# Antibody substitutions against a bacterial VOC domain-containing protein

Target, a bacterial VOC domain-containing protein: MAKVIGLGGIFFKSDDPQRLAQWYKTYLQVPVENWGGAAFYLNNLMPMAATGYSVWTPMGRDTDYLHPSSKEFMFNLIVDDLNEALSQVAEGGAELLAETEDSEFGRFGWFIDPDGNKVELWQPSTQT

Starting antibody Fv, numbered sequentially along each chain: VH: EVKLVESGGGLVQPGGSRKLSCAASGFIFRRYSMAWVRQAPGKGPEWVAFINFDSDEIYYADTVTGRFTISRENAKNTLYLEMSSLRSEDTAMYYCARILQLLFVPIALGYWGQGTSVTVSS VL: DVVMTQTPLSLPVSLGDQASISCRSSQSVEDSNGENYLHWYLQKPGQSPKLLIYKASNRFSGVPDRFSGSGSGTDFTLKISRVEAEDLGVYFCSQTLQFPWTFGGGTKLEIK

Co-folded model of the target and the binder:
């Protein structure tokens, strides 16, 4: 009676993985290590994500939610300050999307990274 | 501010058809699952239909299956309910609802419009 | 279908009283993660229902803290610590664990 109990990791292709990793390290403080990727330890996230969870969901082939990216996926990355994070990636040359959203569960914003990936940034609510 | 405005109700004969619309504003429509809920006079609410953000998950109450079709146009921020083969039991106030959700996980019927009335009478 | 049964059907109160409304489901509304998909709504005369409590105990945005929800599995309670005039109306419980989503029959909170 085996079952999946959580997300362990996400692996994706890049035109230049070292350059992309450095870009995220520089502009979003992703803790990129010398093996070329980052690990986000759950113990460090639990105080900030008391109402949060990670979501795994397929989307329909014709979804427009990933537009204007032509990639087959979108990352949701948790940030401590949405406005600062958007400003930082814009300084790094990312294309900011005009939409932002305030919800009961926090604030959301979107950008296109140097590889053309659409990224959703989520600043969770401090008073969920 | 989340705003949902239903339209298209009115008086219709038994066996007739009606198409309801719900104009949405104040949120990014294409991110949210939506629903229709109805309430007959003097009764509690009855969920009618659910549609997810991409229209690839659609569910209906047994009382309307085969007669009603939920749909959405994300480019127009509009939700629809096509109703056919209407019966007197379909007489109700019809509400458009936006799902309360986090990261696409549906929780509850979070925001409701003011409703549009459909009366099926001979 | 999950049948939602509310008691009482009518609850006369004086302003300032505590009020308590029960909702029982015919099946558990608890998911595999221990979250209860049981919600409470208030419908005032001439208005659409408004969400008060989601997932058994979470107050929705703007809902006063005199409203509280509790319970798990099949047995749930909504409490109002001090009833005010704007609290009068019909209360519904609802489950969204599984389709079809279903509502209770309602509890009318009214002045004695």
């Amino acid at each position: 009676m085996a079952k999946v109990i959580g997300l362990g990791g996400i692996f994706f292709k890049s035109d230049d993985p070292q350059r992309l990793a450095q870009w995220y390290k520089t502009y979003l403080q992703v803790p990129v290590e010398n093996w070329g990727g980052a690990a986000f330890y759950l113990n460090n996230l639990m105080p900030m994500a008391a109402t949060g969870y990670s979501v795994w969901t397929p989307m329909g082939r014709d979804t427009d939610y990933l537009h204007p990216s032509s990639k087959e996926f979108m990352f949701n990355l948790i940030v401590d300050d949405l406005n600062e994070a958007l400003s930082q990636v814009a300084e790094g040359g990312a294309e900011l999307l005009a939409e932002t959203e305030d919800s009961e569960f926090g604030r959301f914003g979107w950008f296109i990274d140097p590889d053309g990936n659409k990224v959703e940034l989520w600043q969770p609510s401090t008073q969920t | 501010e989340v705003k949902l405005v239903e339209s298209g109700g009115g008086l219709v004969q038994p066996g007739g058809s009606r198409k309801l619309s719900c104009a949405a504003s104040g949120f990014i429509f294409r991110r949210y699952s939506m629903a229709w809920v109805r309430q007959a006079p003097g009764k509690g609410p009855e969920w009618v239909a659910f549609i997810n953000f991409d229209s690839d998950e659609i569910y209906y109450a047994d009382t309307v299956t085969g007669r009603f079709t939920i749909s959405r146009e994300n480019a127009k921020n509009t939700l629809y309910l096509e109703m056919s083969s209407l019966r007197s039991e379909d007489t109700a106030m019809y509400y458009c609802a936006r799902i309360l959700q986090l990261l696409f996980v549906p929780i509850a019927l979070g925001y409701w419009g003011q409703g549009t009335s459909v009366t099926v009478s001979s | 279908d999950v049948v939602m049964t509310q008691t009482p059907l009518s609850l006369p109160v004086s302003l300032g009283d505590q009020a308590s409304i029960s909702c029982r489901s015919s099946q558990s509304v608890e998911d595999s993660n221990g979250e209860n998909y049981l919600h409470w709504y208030l419908q005032k005369p001439g208005q659409s229902p408004k969400l008060l409590i989601y997932k058994a105990s979470n107050r929705f945005s703007g809902v006063p803290d005199r409203f509280s929800g509790s319970g798990s599995g099949t047995d749930f309670t909504l409490k109002i610590s001090r009833v005010e005039a704007e609290d009068l109306g019909v209360y519904f419980c609802s489950q969204t664990l599984q389709f079809p989503w279903t509502f209770g029959g309602g509890t009318k909170l009214e002045i004695k």

All structures and outcomes here come from computer prediction, with nothing measured in an assay.

## Heavy-chain Ile28 to Phe and Ile107 to Val, light-chain Phe60 to Pro

If these substitutions are engineered into the antibody, the target is predicted to find it a looser partner. In CDR-H1, Ile28 lies against target Glu99, Glu101 and Trp110, whereas Phe keeps only Glu99. Val107 and Pro60 merely graze their partners, target Phe105 and Glu104. Packing thins at all three sites, so none can be singled out, and the starting design remains the baseline.

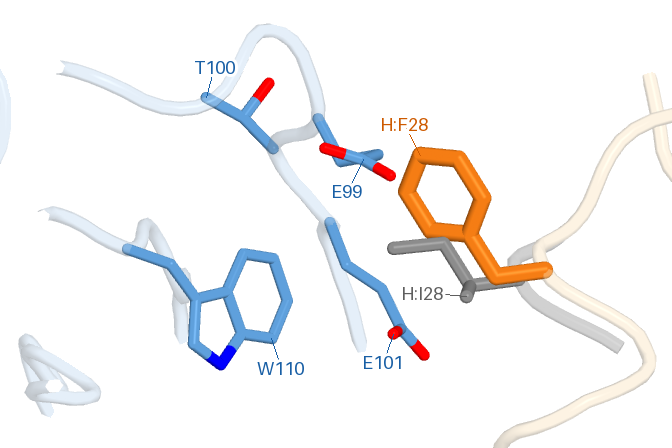
Heavy-chain Ile28 to Phe near target Glu99, Glu101 and Trp110, with the old side chain gray, the new one orange and the target's residues blue. The close-ups each come from a single predicted structure, whose polar contacts are dashed; the text goes by what most predictions agree on, which may be fewer bonds.

## Heavy-chain Ile107 to Leu

This substitution is expected to leave binding about as is. Both isomers rest against target Phe105, suggesting that this CDR-H3 position tolerates either branching pattern. The baseline keeps Ile.

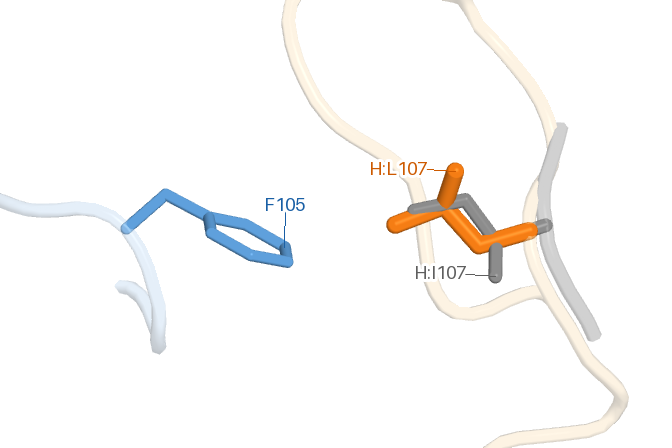
Heavy-chain Ile107 to Leu beside target Phe105.

## Heavy-chain Tyr32 to Ile and Leu102 to Val

Predicted binding deteriorates sharply versus the baseline. Tyr32 normally hydrogen-bonds to target Glu101, while Leu102 nestles among target Thr51, Tyr53, Phe105 and Trp122. Ile has no hydroxyl and Val has less reach, but the candidate cannot be placed reliably on the target, so these explanations are tentative. Both substitutions are dropped.

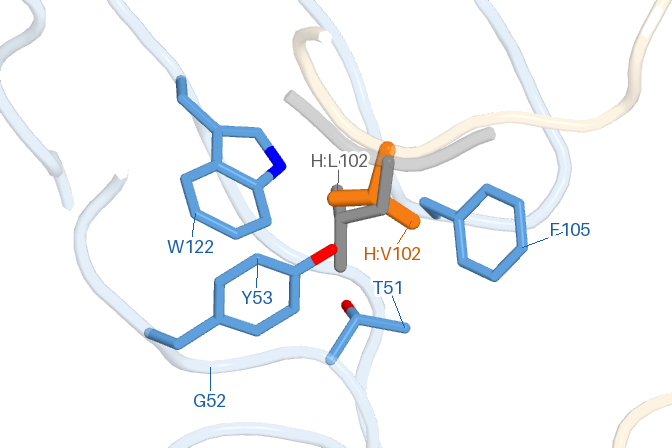
Heavy-chain Leu102 to Val with target Thr51, Tyr53, Phe105 and Trp122.

## Heavy-chain Arg31 to Ile

With this substitution, the target should find the antibody a tighter partner, according to the prediction. Arg31 forms a salt bridge with target Glu120, hydrogen-bonds to Tyr65 and lies against Tyr65 and Trp110. Ile keeps only the Tyr65 packing, while neighboring heavy-chain Arg30 no longer sits near the like-charged target Lys118.

Lost contacts don't explain a gain. One possibility is that stripping water from arginine beside these aromatic rings costs more than its polar bonds repay. This candidate becomes the baseline.

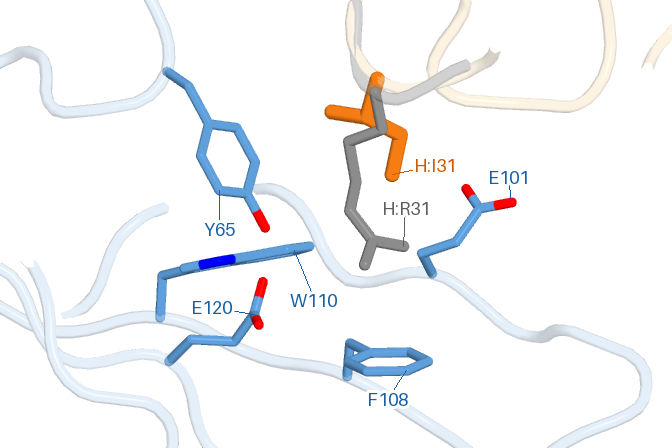
Heavy-chain Arg31 to Ile with target Tyr65, Trp110 and Glu120.

## Heavy-chain Ile28 to Leu, Phe104 to Leu and Ala108 to Gly

These substitutions are expected to improve binding. Leu28 preserves the baseline's packing against target Glu99, Glu101 and Trp110, and its backbone hydrogen bond to Glu101. Leu104 holds target Tyr65 but loses Met59, and position 108 has no lasting contact either way. Elsewhere, heavy-chain Asp54 escapes a like-charge encounter with target Asp64, although Arg30 returns toward target Lys118. The contacts reveal no clear cause, and all three carry forward.

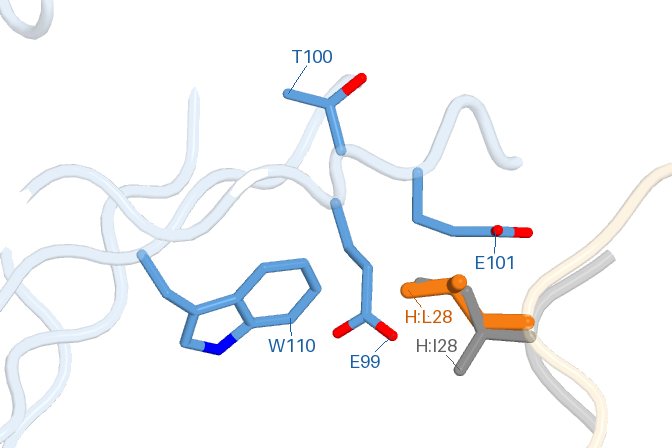
Heavy-chain Ile28 to Leu beside target Glu99, Glu101 and Trp110.

## Heavy-chain Leu103 to Thr

Modelled binding falls far below the baseline. Leu103 in CDR-H3 fills a hydrophobic patch formed by target Tyr53, Val55, Phe108 and Trp122. Thr only brushes target Tyr65, Asn76, Phe108 and Glu120. Being shorter and polar, it probably leaves the patch underfilled, and new polar contacts to target Glu104 elsewhere do not compensate. Leu stays.

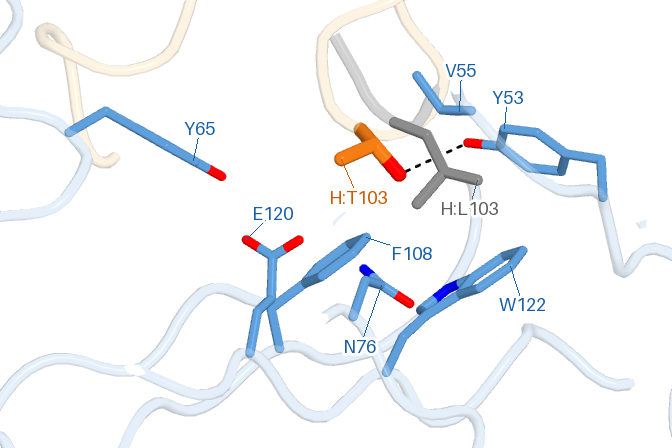
Heavy-chain Leu103 to Thr among target Tyr53, Val55, Phe108 and Trp122.

## Heavy-chain Leu28 to His and Leu104 to Phe, light-chain Asn58 to Leu

Engineering in this set is predicted to make the antibody a much looser partner. His28 keeps the backbone hydrogen bond but stops packing against target Glu101 and Trp110, and heavy-chain Arg30 trades its salt bridge from target Glu99 to Asp64. Phe104 regains target Met59, while light-chain position 58 makes no persistent contact. The CDR-H1 rearrangement resembles that seen with Phe28, making it a plausible but unproven cause. The baseline stands.

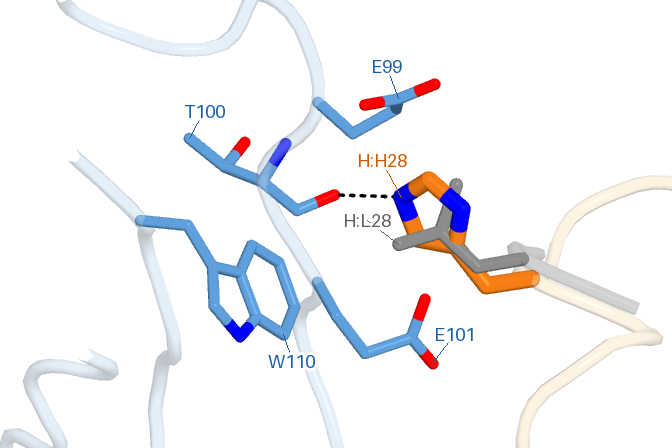
Heavy-chain Leu28 to His near target Glu99, Glu101 and Trp110.

## Heavy-chain Phe27 to Asn, Ile31 to Trp and Leu104 to Ile

This combination is expected to weaken binding severely. In the baseline, Phe27 skims target Glu101, and Ile31 and Leu104 both lean on target Tyr65. Bulky Trp could crowd that shared site, but the candidate has no trustworthy bound structure to check. It is discarded.

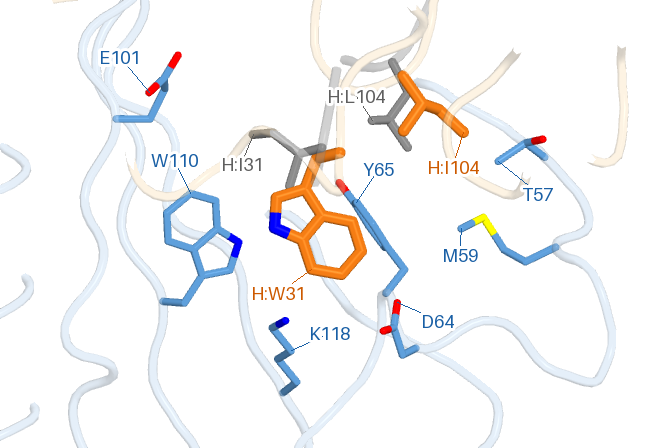
Heavy-chain Ile31 to Trp and Leu104 to Ile around target Met59, Tyr65 and Trp110.

## Heavy-chain Arg30 to Val and Asp54 to Thr

Computed binding drops steeply from the baseline. Val30 cannot make arginine's salt bridge to target Glu99 and only grazes Asp64. In CDR-H2, Thr54 loses aspartate's hydrogen bond and close fit to target Thr63. Either loss could be responsible, and neither substitution is kept.

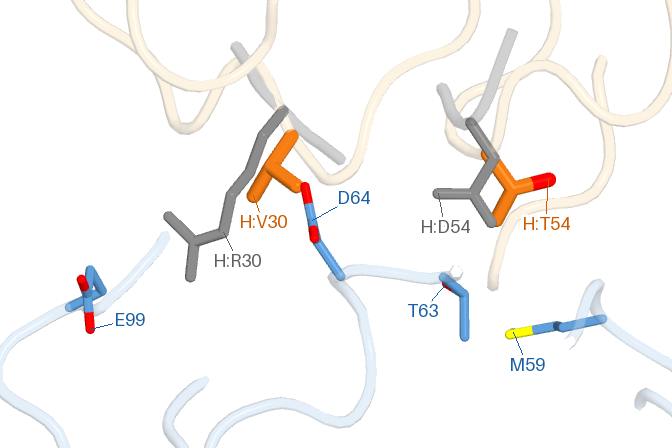
Heavy-chain Arg30 to Val and Asp54 to Thr near target Thr63, Asp64 and Glu99.

## Heavy-chain Arg30 to Lys and Leu104 to His

If this pair goes in, the target is expected to find the antibody an essentially unchanged partner. Lys30 preserves the salt bridge to target Glu99 without approaching Lys118. His104 stays against target Tyr65 and adds a hydrogen bond to it. These apparent advantages bring no net gain, so the baseline is retained.

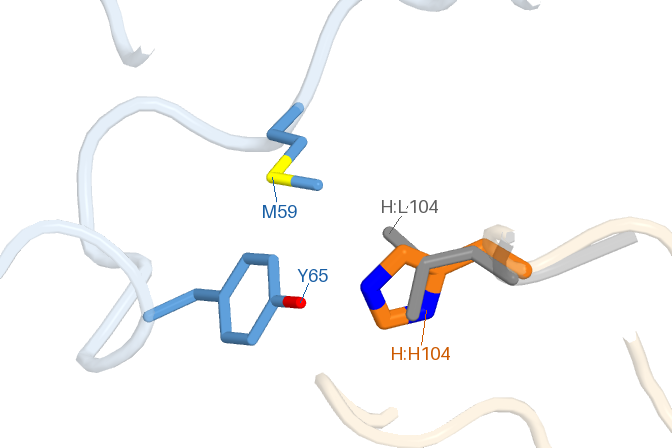
Heavy-chain Leu104 to His beside target Met59 and Tyr65.

## Heavy-chain Val105 to Phe

This substitution is expected to weaken binding. Val fits against target Tyr53 and Val55, whereas the new ring makes only glancing contact with Tyr53. The site appears to suit a compact side chain, and Val stays.

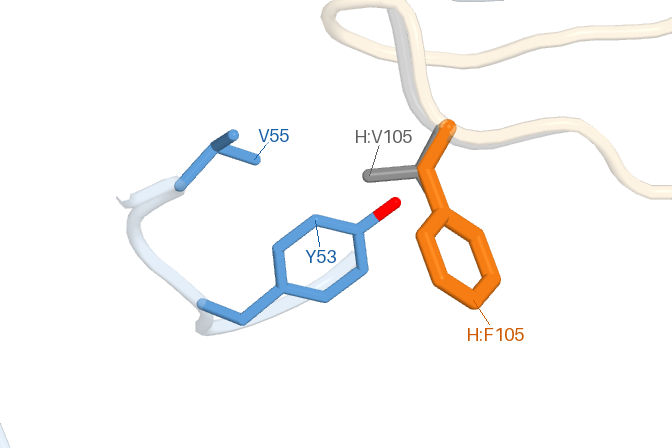
Heavy-chain Val105 to Phe with target Tyr53 and Val55.

## Heavy-chain Leu103 to Pro, light-chain Arg59 to Asn and Phe60 to Ile

Predicted binding deteriorates greatly versus the baseline. Pro103 retains target Phe108 and Trp122 but loses Tyr53 and Val55, and the backbone hydrogen bond from heavy-chain Leu102 to target Tyr53 disappears. Proline may distort the loop as well as underfill the patch. Both light-chain substitutions also reduce contact with target Glu104, so they may contribute. None carries forward.

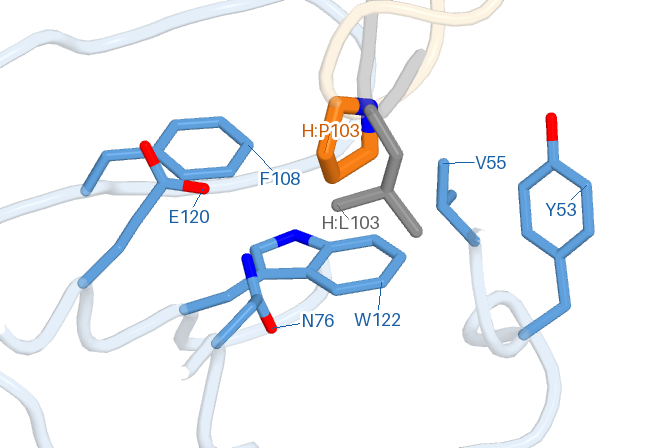
Heavy-chain Leu103 to Pro among target Tyr53, Val55, Phe108 and Trp122.

## Heavy-chain Leu28 to Asn

With Asn engineered in, the modelled antibody becomes a looser partner. Asn hydrogen-bonds to target Glu99 and keeps the backbone bond to Glu101, but gives up leucine's packing against those residues and Trp110. Heavy-chain Arg30 also loses its Glu99 salt bridge. Even beside acidic residues, an aliphatic side chain seems more valuable here than an extra hydrogen bond. Leu remains.

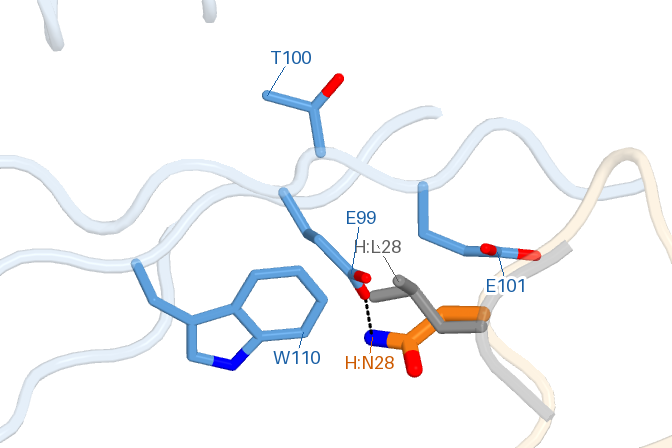
Heavy-chain Leu28 to Asn near target Glu99, Glu101 and Trp110.

## Heavy-chain Arg30 to Tyr and Leu100 to Ile

These substitutions are expected to leave binding roughly as is. Tyr30 replaces the salt bridge to target Glu99 with a hydrogen bond and settles against Asp64 and Tyr65. Ile100 keeps target Glu104 but loses Phe105. Gains and losses may cancel, though a positive charge at position 30 appears dispensable in this combination. The baseline is unchanged.

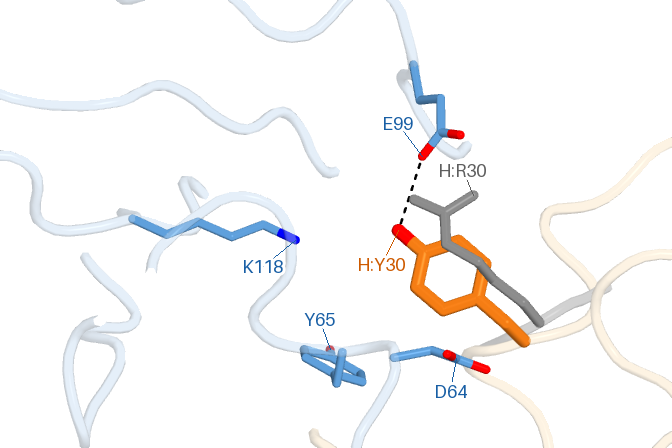
Heavy-chain Arg30 to Tyr with target Asp64, Tyr65, Glu99 and Lys118.

## Heavy-chain Arg30 to Lys and Phe53 to Leu

Predicted binding improves over the baseline. Lys30 again pairs with target Glu99 while avoiding Lys118. Leu53 keeps target Tyr65 and releases Met59, which heavy-chain Leu104 now touches, and heavy-chain Ile31 gains target Trp110. The smaller residue at 53 may let its neighbors settle in, but neither substitution is tested alone. Both are kept.

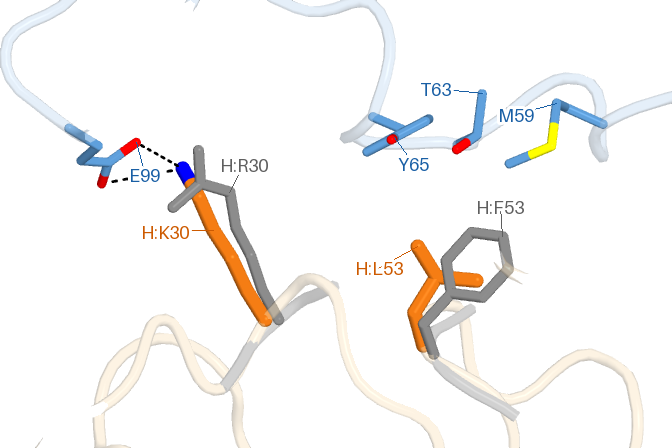
Heavy-chain Arg30 to Lys and Phe53 to Leu near target Met59, Tyr65 and Glu99.

## The resulting design

That last candidate is the best overall, with a confidently modelled interface and far better predicted binding than the start. It carries heavy-chain Ile28 to Leu, Arg30 to Lys, Arg31 to Ile, Phe53 to Leu, Phe104 to Leu and Ala108 to Gly.

Final sequence: VH: EVKLVESGGGLVQPGGSRKLSCAASGFLFKIYSMAWVRQAPGKGPEWVAFINLDSDEIYYADTVTGRFTISRENAKNTLYLEMSSLRSEDTAMYYCARILQLLLVPIGLGYWGQGTSVTVSS VL: DVVMTQTPLSLPVSLGDQASISCRSSQSVEDSNGENYLHWYLQKPGQSPKLLIYKASNRFSGVPDRFSGSGSGTDFTLKISRVEAEDLGVYFCSQTLQFPWTFGGGTKLEIK

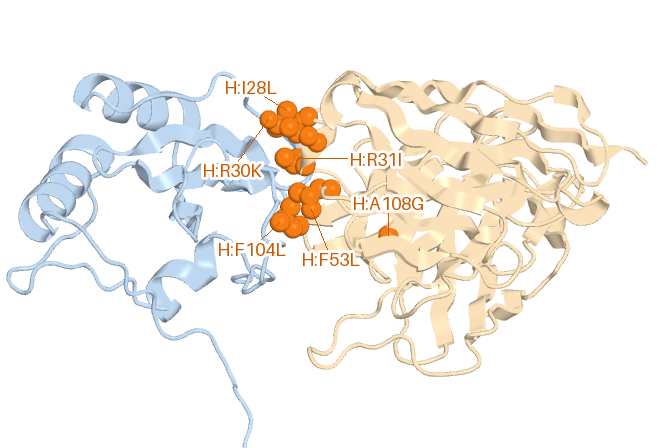
The final complex, with the target pale blue, the antibody pale orange and side chains that differ from the start as orange spheres.

## What this target wants

The predictions favor medium-sized aliphatic side chains against the target's aromatic surface. Heavy-chain Leu102, Leu103 and compact Val105 cover the patch around target Tyr53, Val55, Phe108 and Trp122. Heavy-chain Ile31, Leu53 and Leu104 surround target Tyr65, Leu28 reaches target Trp110, and Ile or Leu at 107 meets target Phe105.

Polar contacts complete the favored interface: heavy-chain Lys30 with target Glu99, Tyr32 with Glu101, Asp54 with Thr63, and Arg98 and Tyr111 with Glu104, which light-chain Phe60 also touches. Their individual contributions remain untested.

On the heavy chain, the predictions argue against Arg at 31, Asn at 28, Thr at 103 and Phe at 105. Rings at 28, Val at 102 and Pro at 103 are also suspect, though tried only in combinations. A close hydrophobic fit generally fares better in these models than added bulk or an extra polar bond.